Minibinder designs against a ubiquinol-cytochrome c reductase iron-sulfur subunit

The starting design is a 66-residue minibinder that lays an N-terminal loop and two helices against the ubiquinol-cytochrome c reductase iron-sulfur subunit from Hyphomicrobiales, mostly on the target's loops. All structures and binding effects here are computed, and none has been measured.

Target sequence: MLAAACPGLAQANTEPKPITAPQPGDSFVHLSGPKVGQPVVAEDLQIGAPKLAYPIDPASGEVRRARASQVVLTRLDPALMSDETREVAWNGIVAYSAICTHNGCPVTGMRNPHTLLCPCHESEFDIADKGKVVHGPAQRRLANLPLKTTGDAIMVAGPFSGIIGAQTK

Starting binder sequence: EDYDDDDDVFSANMAPEEYEAVIEFLEEFYEENPGAISLRRFRRARRRLRRRLRRLRRERRRRAAQ

Predicted complex (target, then binder):
């Protein structure tokens, strides 16, 4: 018996486009550091020590691996947050786009425990007040990524709250 | 030697490897986004990040010597 193994069927290109924007229900994986690629849990996040992360679909394992989807996870005492910030926080944790609204540099440090600092031109963003600009050349708040306020784990609740990075549209 | 001019950064709990990754991201950003940051500003940002990395490495060594 001869099986007709026919090399010549071109693969059909039916690959769906990757979803790179954060989605409701996403969790996070560490973008950097000793736990890179591992799930971010609350114990990884300390006041004054922001962590870079990618959103991840926990069911499929699909990581939202795009520069525009990079997130900086921050922690602070909820009593210091504005009401608007608490509405998008989980267990003292607030998520922001890691992409500076001045020129798109990664936001990685803090001036103090409630102020993120961009290293390129020293824009500063108040994490207690939904990323409000408090110093430097940025002219729009750092985009917030809302978290579900309830539940036992960090979970994305919706899309970024505004335009990410230096884009005006 | 703690005369680092980067005293305004509040990140004592960060691992050195995180700063290594951040410097790499900054370098990629500079290469892929012409005109977004001047060479002088890029070098300054990178130098400041490298100083923070050096401080964290010294702290790790100090803790390891206990």
């Amino acid at each position: 018996m001869l099986a007709a193994a026919c090399p010549g069927l071109a693969q059909a290109n039916t690959e769906p486009k990757p979803i790179t924007a954060p989605q409701p229900g996403d969790s996070f994986v560490h973008l950097s550091g000793p736990k890179v690629g591992q799930p971010v849990v609350a114990e990884d996040l300390q006041i004054g020590a922001p962590k870079l992360a990618y959103p991840i679909d926990p069911a499929s394992g699909e990581v939202r691996r795009a520069r525009a989807s990079q997130v900086v996870l921050t922690r602070l005492d909820p009593a210091l947050m504005s009401d608007e910030t608490r509405e998008v926080a989980w267990n003292g944790i607030v998520a922001y786009s890691a992409i500076c609204t001045h020129n798109g540099c990664p936001v990685t440090g803090m001036r103090n425990p409630h102020t993120l600092l961009c290293p390129c031109h020293e824009s500063e963003f108040d994490i207690a007040d939904k990323g409000k600009v408090v110093h430097g050349p940025a002219q729009r708040r750092l985009a917030n990524l809302p978290l579900k306020t309830t539940g036992d784990a960090i979970m994305v609740a919706g899309p970024f709250s505004g335009i990410i990075g230096a884009q005006t549209k | 030697e703690d005369y680092d001019d980067d005293d305004d950064v509040f990140s004592a709990n960060m691992a050195p490897e995180e700063y290594e990754a951040v410097i790499e991201f900054l370098e990629e950003f500079y290469e892929e986004n012409p005109g977004a940051i001047s060479l002088r500003r890029f070098r300054r940002a990178r130098r400041r990040l490298r100083r923070r990395l050096r401080r964290l490495r010294r702290e790790r060594r100090r803790r390891a010597a206990q």

In the binder's opening loop, Phe10 rests against target Gly48, Asn112 and Pro113. Along the first helix, Glu18 forms a salt bridge with target Lys51, while Val22, Phe25 and Phe29 cover target residues between Gly104 and Thr108. Ile37, between the helices, lies on target Cys120 and His121. From the second helix, Arg44 and Arg48 pair with target Glu122.

Each design is built on and compared with the reference, the best design so far. Residues are the binder's unless marked as the target's.

Design 1. Put simply, Asp8 to Glu with Ala21 to Arg is predicted to make the binder stick less tightly. Asp8 only grazes the target, while Ala21 sits against target Ser32, where arginine may be too long. The variant has no reliable pose in which to check this, and the start remains the reference.

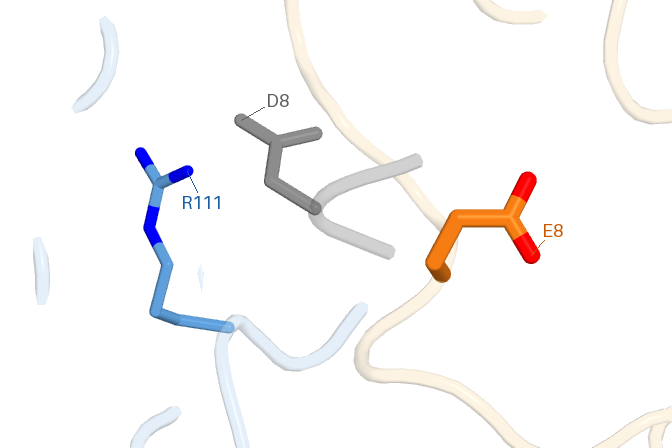
Asp8 to Glu near target Arg111, overlaid on the earlier pose, with the old side chain gray, the new one orange and target residues blue. The close-ups each come from a single predicted structure, whose polar contacts are dashed; a bond that most other predictions lack is treated as absent in the text.

Design 2. There is reason to expect that Glu28 to Asp with Arg41 to Tyr weakens binding. Glu28 only brushes target Arg67, whereas Arg41 lies against target His121, making it the likelier sensitive position. The new placement is uncertain, and neither mutation is kept.

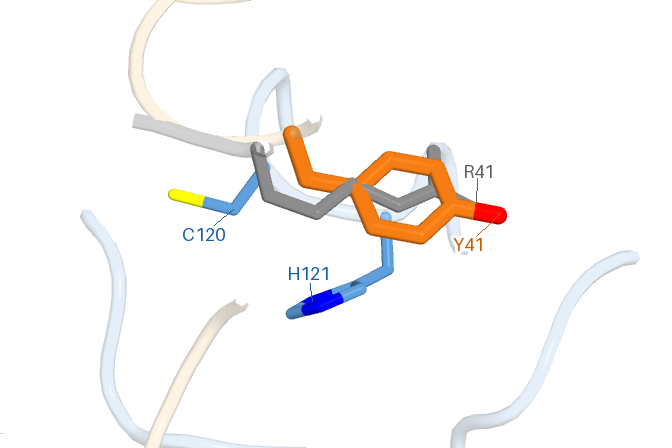
Arg41 to Tyr beside target Cys120 and His121.

Design 3. Binding with Phe10 to Tyr, Ala15 to Asp, Val22 to Leu and Arg41 to Glu is predicted to hold. Tyr10 retains only target Met110 as a partner, and Arg44 loses its salt bridge. However, the longer Leu22 reaches target Leu52, and Glu41 hydrogen-bonds to target His121. Asp15 makes no lasting contact. Gains and losses may cancel, and the reference stays.

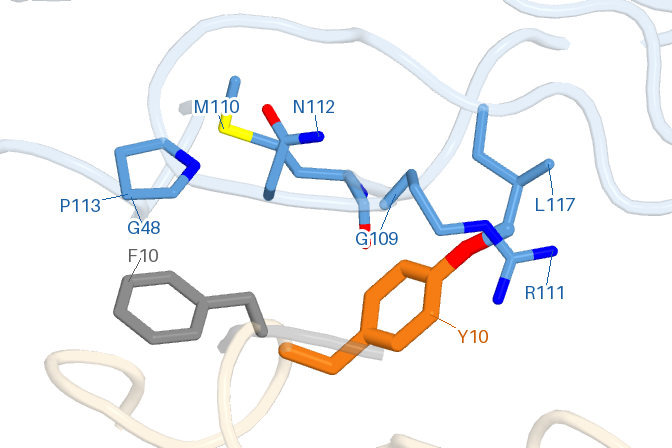
Phe10 to Tyr among target Gly48, Met110, Asn112 and Pro113.

Design 4. The variant carrying Ile37 to Lys and Arg44 to Lys is modelled as engaging the target far less strongly than the reference. Lysine preserves the charge at 44, but at 37 it replaces a nonpolar side chain lying on target Cys120 and His121. That seems the costlier change, though no dependable pose emerges. Both are dropped.

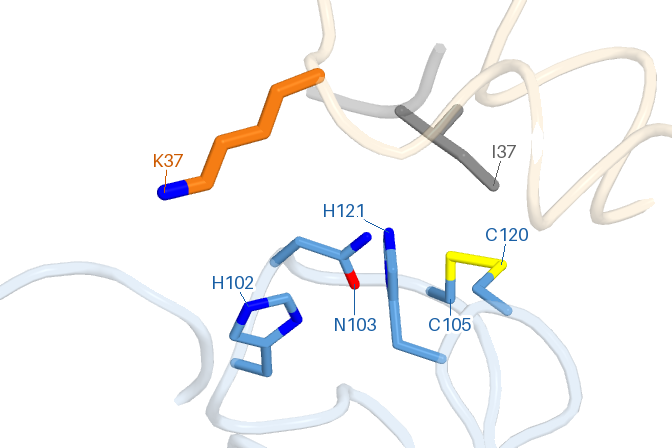
Ile37 to Lys near target Cys105, Cys120 and His121, overlaid on the earlier pose.

Design 5. Put simply, Arg44 to His with Leu49 to Tyr is predicted to leave the binder sticking much as before. His44 gives up the salt bridge to target Glu122. Unlike leucine, Tyr49 reaches the target, resting on its Pro119 and hydrogen-bonding to its Thr108 and Gly109. One change may offset the other, and the reference is unchanged.

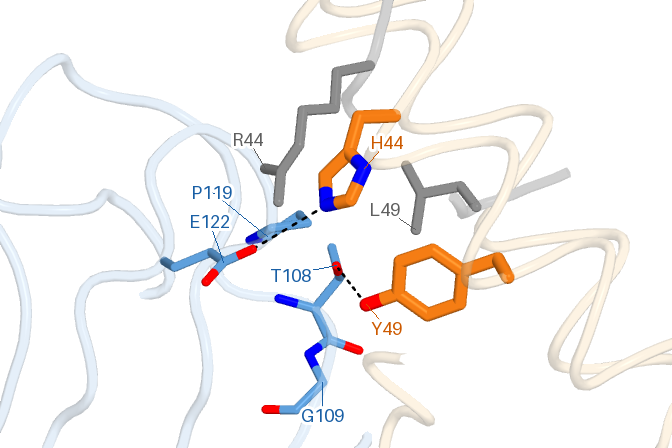
Leu49 to Tyr and Arg44 to His with target Thr108, Gly109, Pro119 and Glu122.

Design 6. There is reason to expect that Phe10 to Tyr, Ala21 to Ile, Phe29 to Tyr and Arg41 to Leu together weaken binding. All four positions touch the target in the reference, with Phe29 on target Gly104 and Cys105. Without a trustworthy pose the cause is unresolved, and the set is discarded.

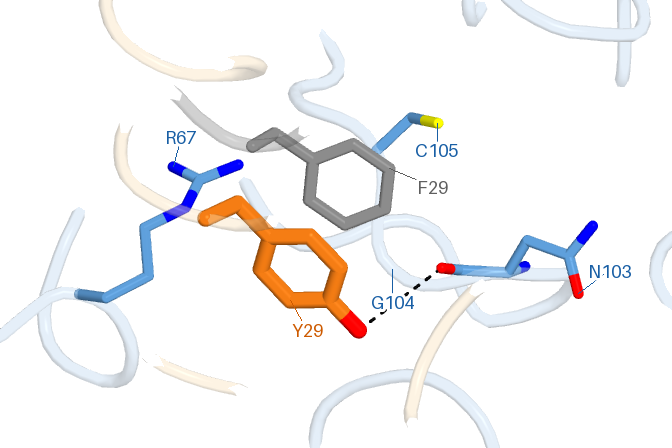
Phe29 to Tyr near target Arg67, Asn103, Gly104 and Cys105.

Design 7. Binding with Phe10 to Thr and Phe29 to Gln is predicted to worsen sharply. Two aromatic rings that lie against the target give way to smaller polar groups, so lost packing is a plausible cause. The binder finds no clear position, and neither mutation is retained.

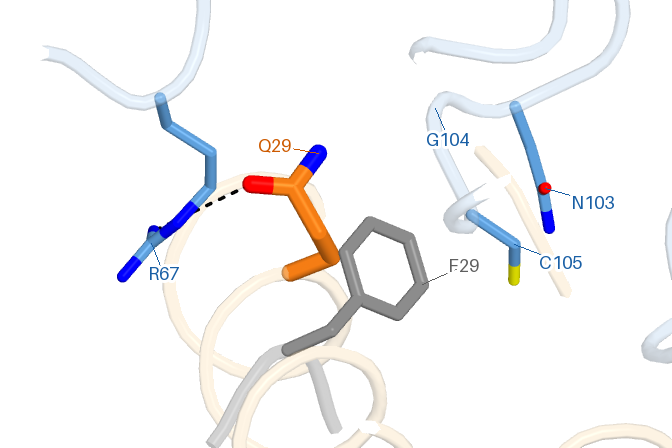
Phe29 to Gln near target Arg67, Asn103, Gly104 and Cys105.

Design 8. The variant with Phe10 to Arg, Glu17 to Phe, Arg41 to Tyr and Leu49 to Trp is modelled as engaging the target far less strongly. It trades the Phe10 ring for a charge and adds bulky rings elsewhere. Its pose is too uncertain to explain the loss, and it is set aside.

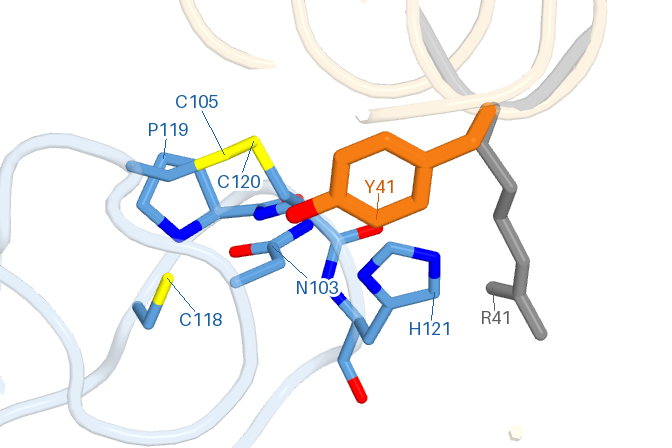
Arg41 to Tyr near target Pro119, Cys120 and His121, overlaid on the earlier pose.

Design 9. Put simply, Phe29 to Trp with Ile37 to Asn is predicted to make the binder stick far less tightly. Tryptophan may crowd target Gly104 and Cys105, while asparagine offers target Cys120 less nonpolar surface. No firm pose supports either explanation, and the start is still the reference.

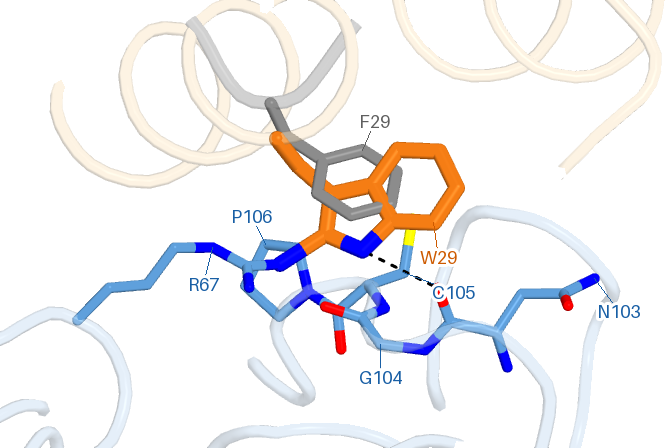
Phe29 to Trp near target Asn103, Gly104, Cys105 and Pro106.

Design 10. There is reason to expect that Val9 to Tyr, Phe10 to Glu, Phe25 to Leu and Ala45 to Ile together strengthen binding. Position 9 moves from target Leu117 to target Arg111, and Leu25 still covers target Pro106. The larger Ile45 extends from target Pro119 onto Cys120, a good match for a nonpolar side chain. Glu10 leaves the interface and both salt bridges to target Glu122 disappear, so those contacts appear dispensable here. No single mutation can be credited, and all four enter the new reference.

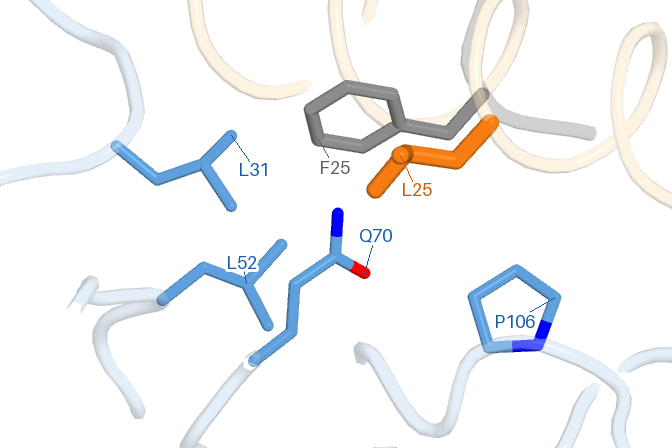
Phe25 to Leu among target Leu31, Leu52, Gln70 and Pro106.

Design 11. Binding with Glu18 to Lys and Glu32 to Arg is predicted to worsen greatly. Lys18 loses the salt bridge to target Lys51 and turns to the backbone of target Thr108. Arg32 loses a faint contact with target Arg67. Both mutations replace an acid near a positive target residue with a base, which probably explains the drop. Design 10 stays the reference.

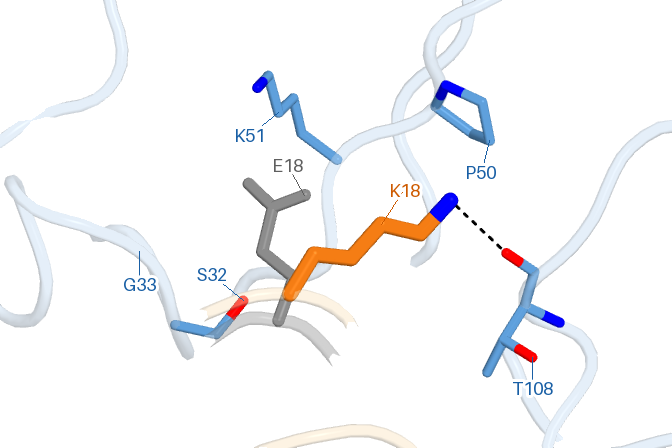
Glu18 to Lys with target Lys51 and Thr108.

Design 12. The variant with Glu18 to Gln and Ile37 to His is modelled as engaging the target far less strongly. Glutamine has glutamate's shape but no charge to pair with target Lys51, and histidine puts a polar ring at the nonpolar 37 position. The pose is unreliable, either could be responsible, and both are dropped.

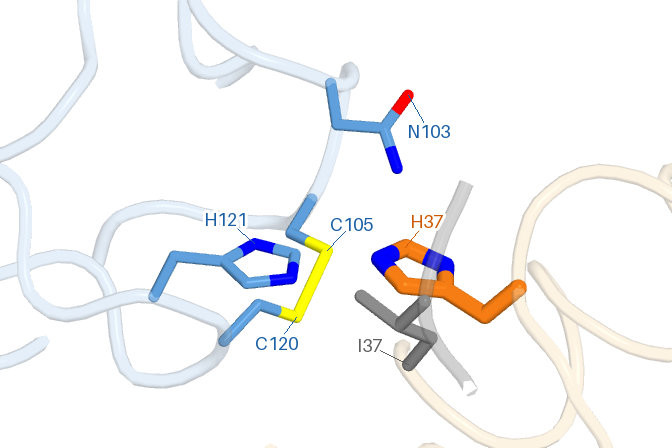
Ile37 to His near target Asn103, Cys105, Cys120 and His121.

Design 13. Put simply, Asp7 to Tyr with Leu49 to Tyr is predicted to make the binder stick more tightly. Neither old side chain has a steady partner. Tyr7 now lies against target Arg111, while Tyr49 rests on target Pro119 and hydrogen-bonds to target Thr108. The added contact probably helps, and this becomes the reference. In it, Tyr9 occupies Phe10's original site on the target.

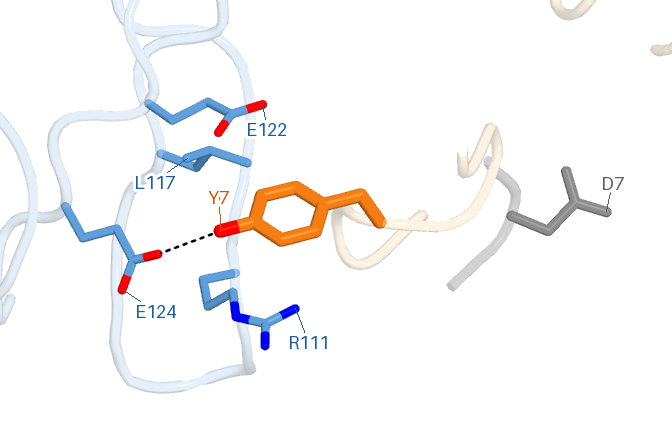
Asp7 to Tyr near target Arg111, Leu117 and Glu122, with the old binder overlaid on the new pose.

Design 14. There is reason to expect that Asp8 to Asn, Tyr9 to Trp, Glu18 to Ile and Ala36 to Lys together make binding much weaker. Trp9 actually touches more of the target, Lys36 keeps the backbone hydrogen bond to target Asn103, and Asn8 stays clear. Ile18 cannot pair with target Lys51, and Tyr49 loses its hydrogen bond. The missing salt bridge is the main suspect, as in design 11. None is kept.

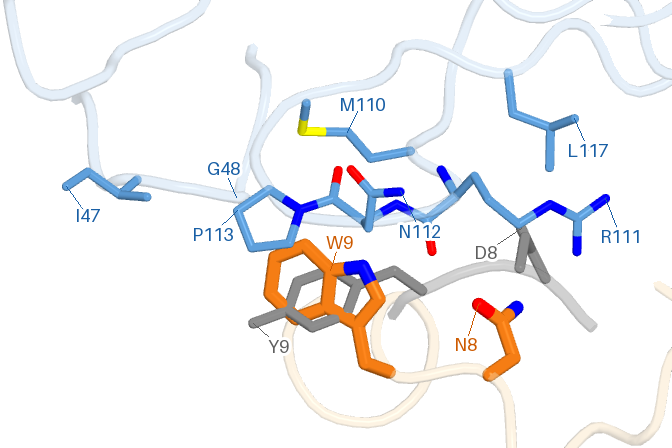
Tyr9 to Trp and Asp8 to Asn near target Gly48 and Met110 through Pro113.

Design 15. Binding with Tyr9 to Glu and Leu25 to His is predicted to worsen sharply. Glu9 abandons target Gly48, Asn112 and Pro113. His25 still meets target Pro106, but a polar ring may suit that nonpolar surface poorly. This pair cannot separate the two effects, and design 13 remains the reference.

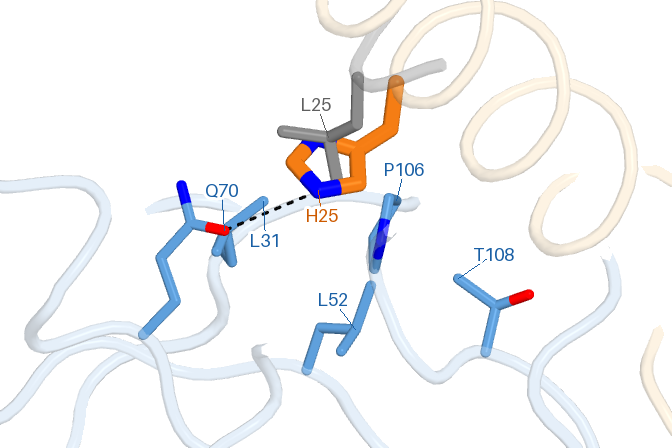
Leu25 to His among target Leu31, Leu52, Pro106 and Thr108.

Design 16. The variant with Tyr7 to Asp and Ile45 to Val is modelled as engaging the target about as strongly as the reference. Asp7 lets go of target Arg111, and the shorter Val45 keeps target Pro119 but not Cys120. Neither lost contact seems essential. The reference stays.

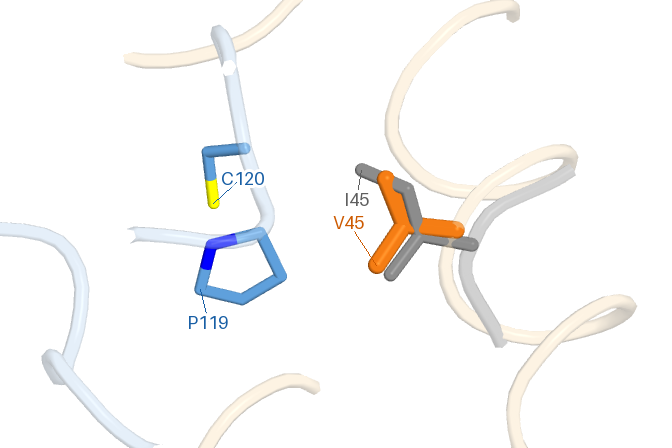
Ile45 to Val against target Pro119 and Cys120.

Design 17. Put simply, Tyr7 to Asp, Asp8 to Glu, Tyr9 to Glu and Tyr49 to Phe are predicted to leave the binder sticking about as before. These loop positions nearly lose touch with the target, and Phe49 keeps target Pro119 without the hydrogen bond. The contacts do not explain why this costs so little. Tolerance of Glu9 here points to His25 as the likelier problem in design 15. The reference is unchanged.

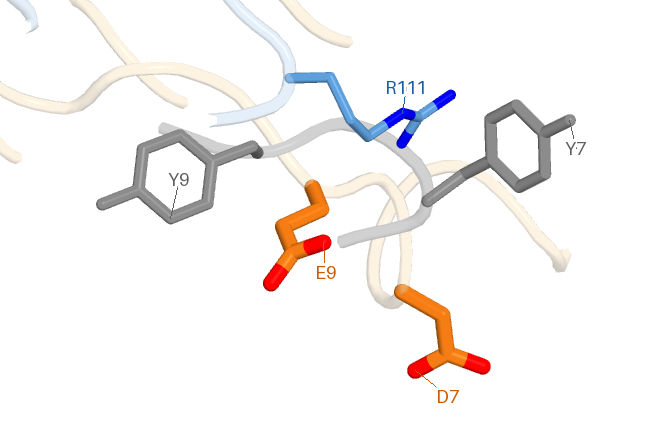
Tyr9 to Glu and Tyr7 to Asp near target Arg111, with the old binder overlaid on the new pose.

Design 18. There is reason to expect that Tyr7 to Ala with Arg41 to Leu weakens binding. Ala7 loses target Arg111, a loss tolerated in design 16. Leu41 still packs but cannot make arginine's hydrogen bond to the backbone of target Cys120, and Ile37 slips off target His121. Since Glu41 is tolerated in design 3, this position may need a flexible polar group more than a positive charge. Neither mutation is kept.

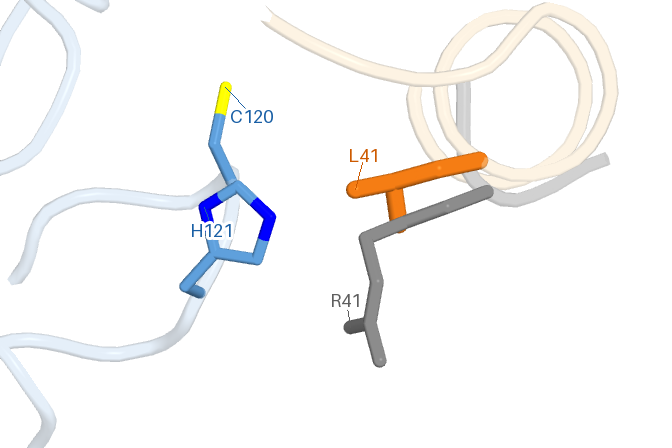
Arg41 to Leu beside target Cys120 and His121.

Design 19. Binding with Val22 to Ile and Leu26 to Tyr is predicted to improve. Ile22 stays on target Thr108. Where Leu26 only skims the surface, Tyr26 packs against target Pro106, Thr108, Pro119 and Cys120, and hydrogen-bonds to target Thr108 and the Pro106 backbone. Tyr49 leaves target Pro119. Bridging two target loops with a ring and a hydroxyl plausibly drives the gain, although Tyr26 is not tested alone. Both mutations are kept.

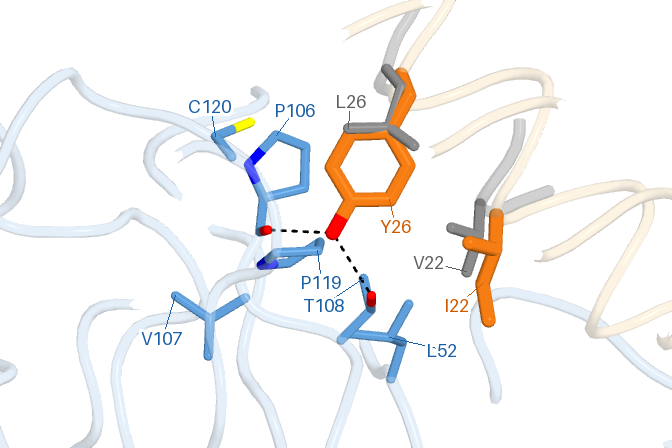
Leu26 to Tyr and Val22 to Ile with target Pro106, Thr108, Pro119 and Cys120.

Design 19 is the best overall, with a confidently modelled interface and far stronger predicted binding than the start. It combines the mutations of designs 10, 13 and 19.

Final binder sequence: EDYDDDYDYESANMAPEEYEAIIELYEEFYEENPGAISLRRFRRIRRRYRRRLRRLRRERRRRAAQ

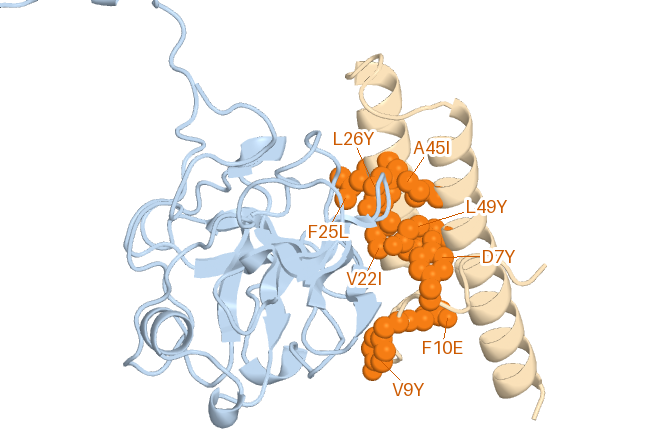
The final complex, with the target pale blue, the binder pale orange and side chains that differ from the start as orange spheres.

The predictions favor a binder that covers the target's Gly104 to Thr108 and Pro119 to His121 loops with nonpolar side chains: aliphatic residues at 22, 25, 37 and 45, and phenylalanine at 29. Tyrosine suits 26 and 49, where it can hydrogen-bond to target Thr108. Around this core they favor an acid at 18 for target Lys51 and a flexible hydrogen-bonding residue, such as arginine, at 41. The tyrosines at 7 and 9 add contact but appear replaceable. Because the mutations come in groups, the cautions are inferences: avoid removing the charge at 18, putting polar residues at 25 or 37, replacing Phe29, or using leucine or tyrosine at 41.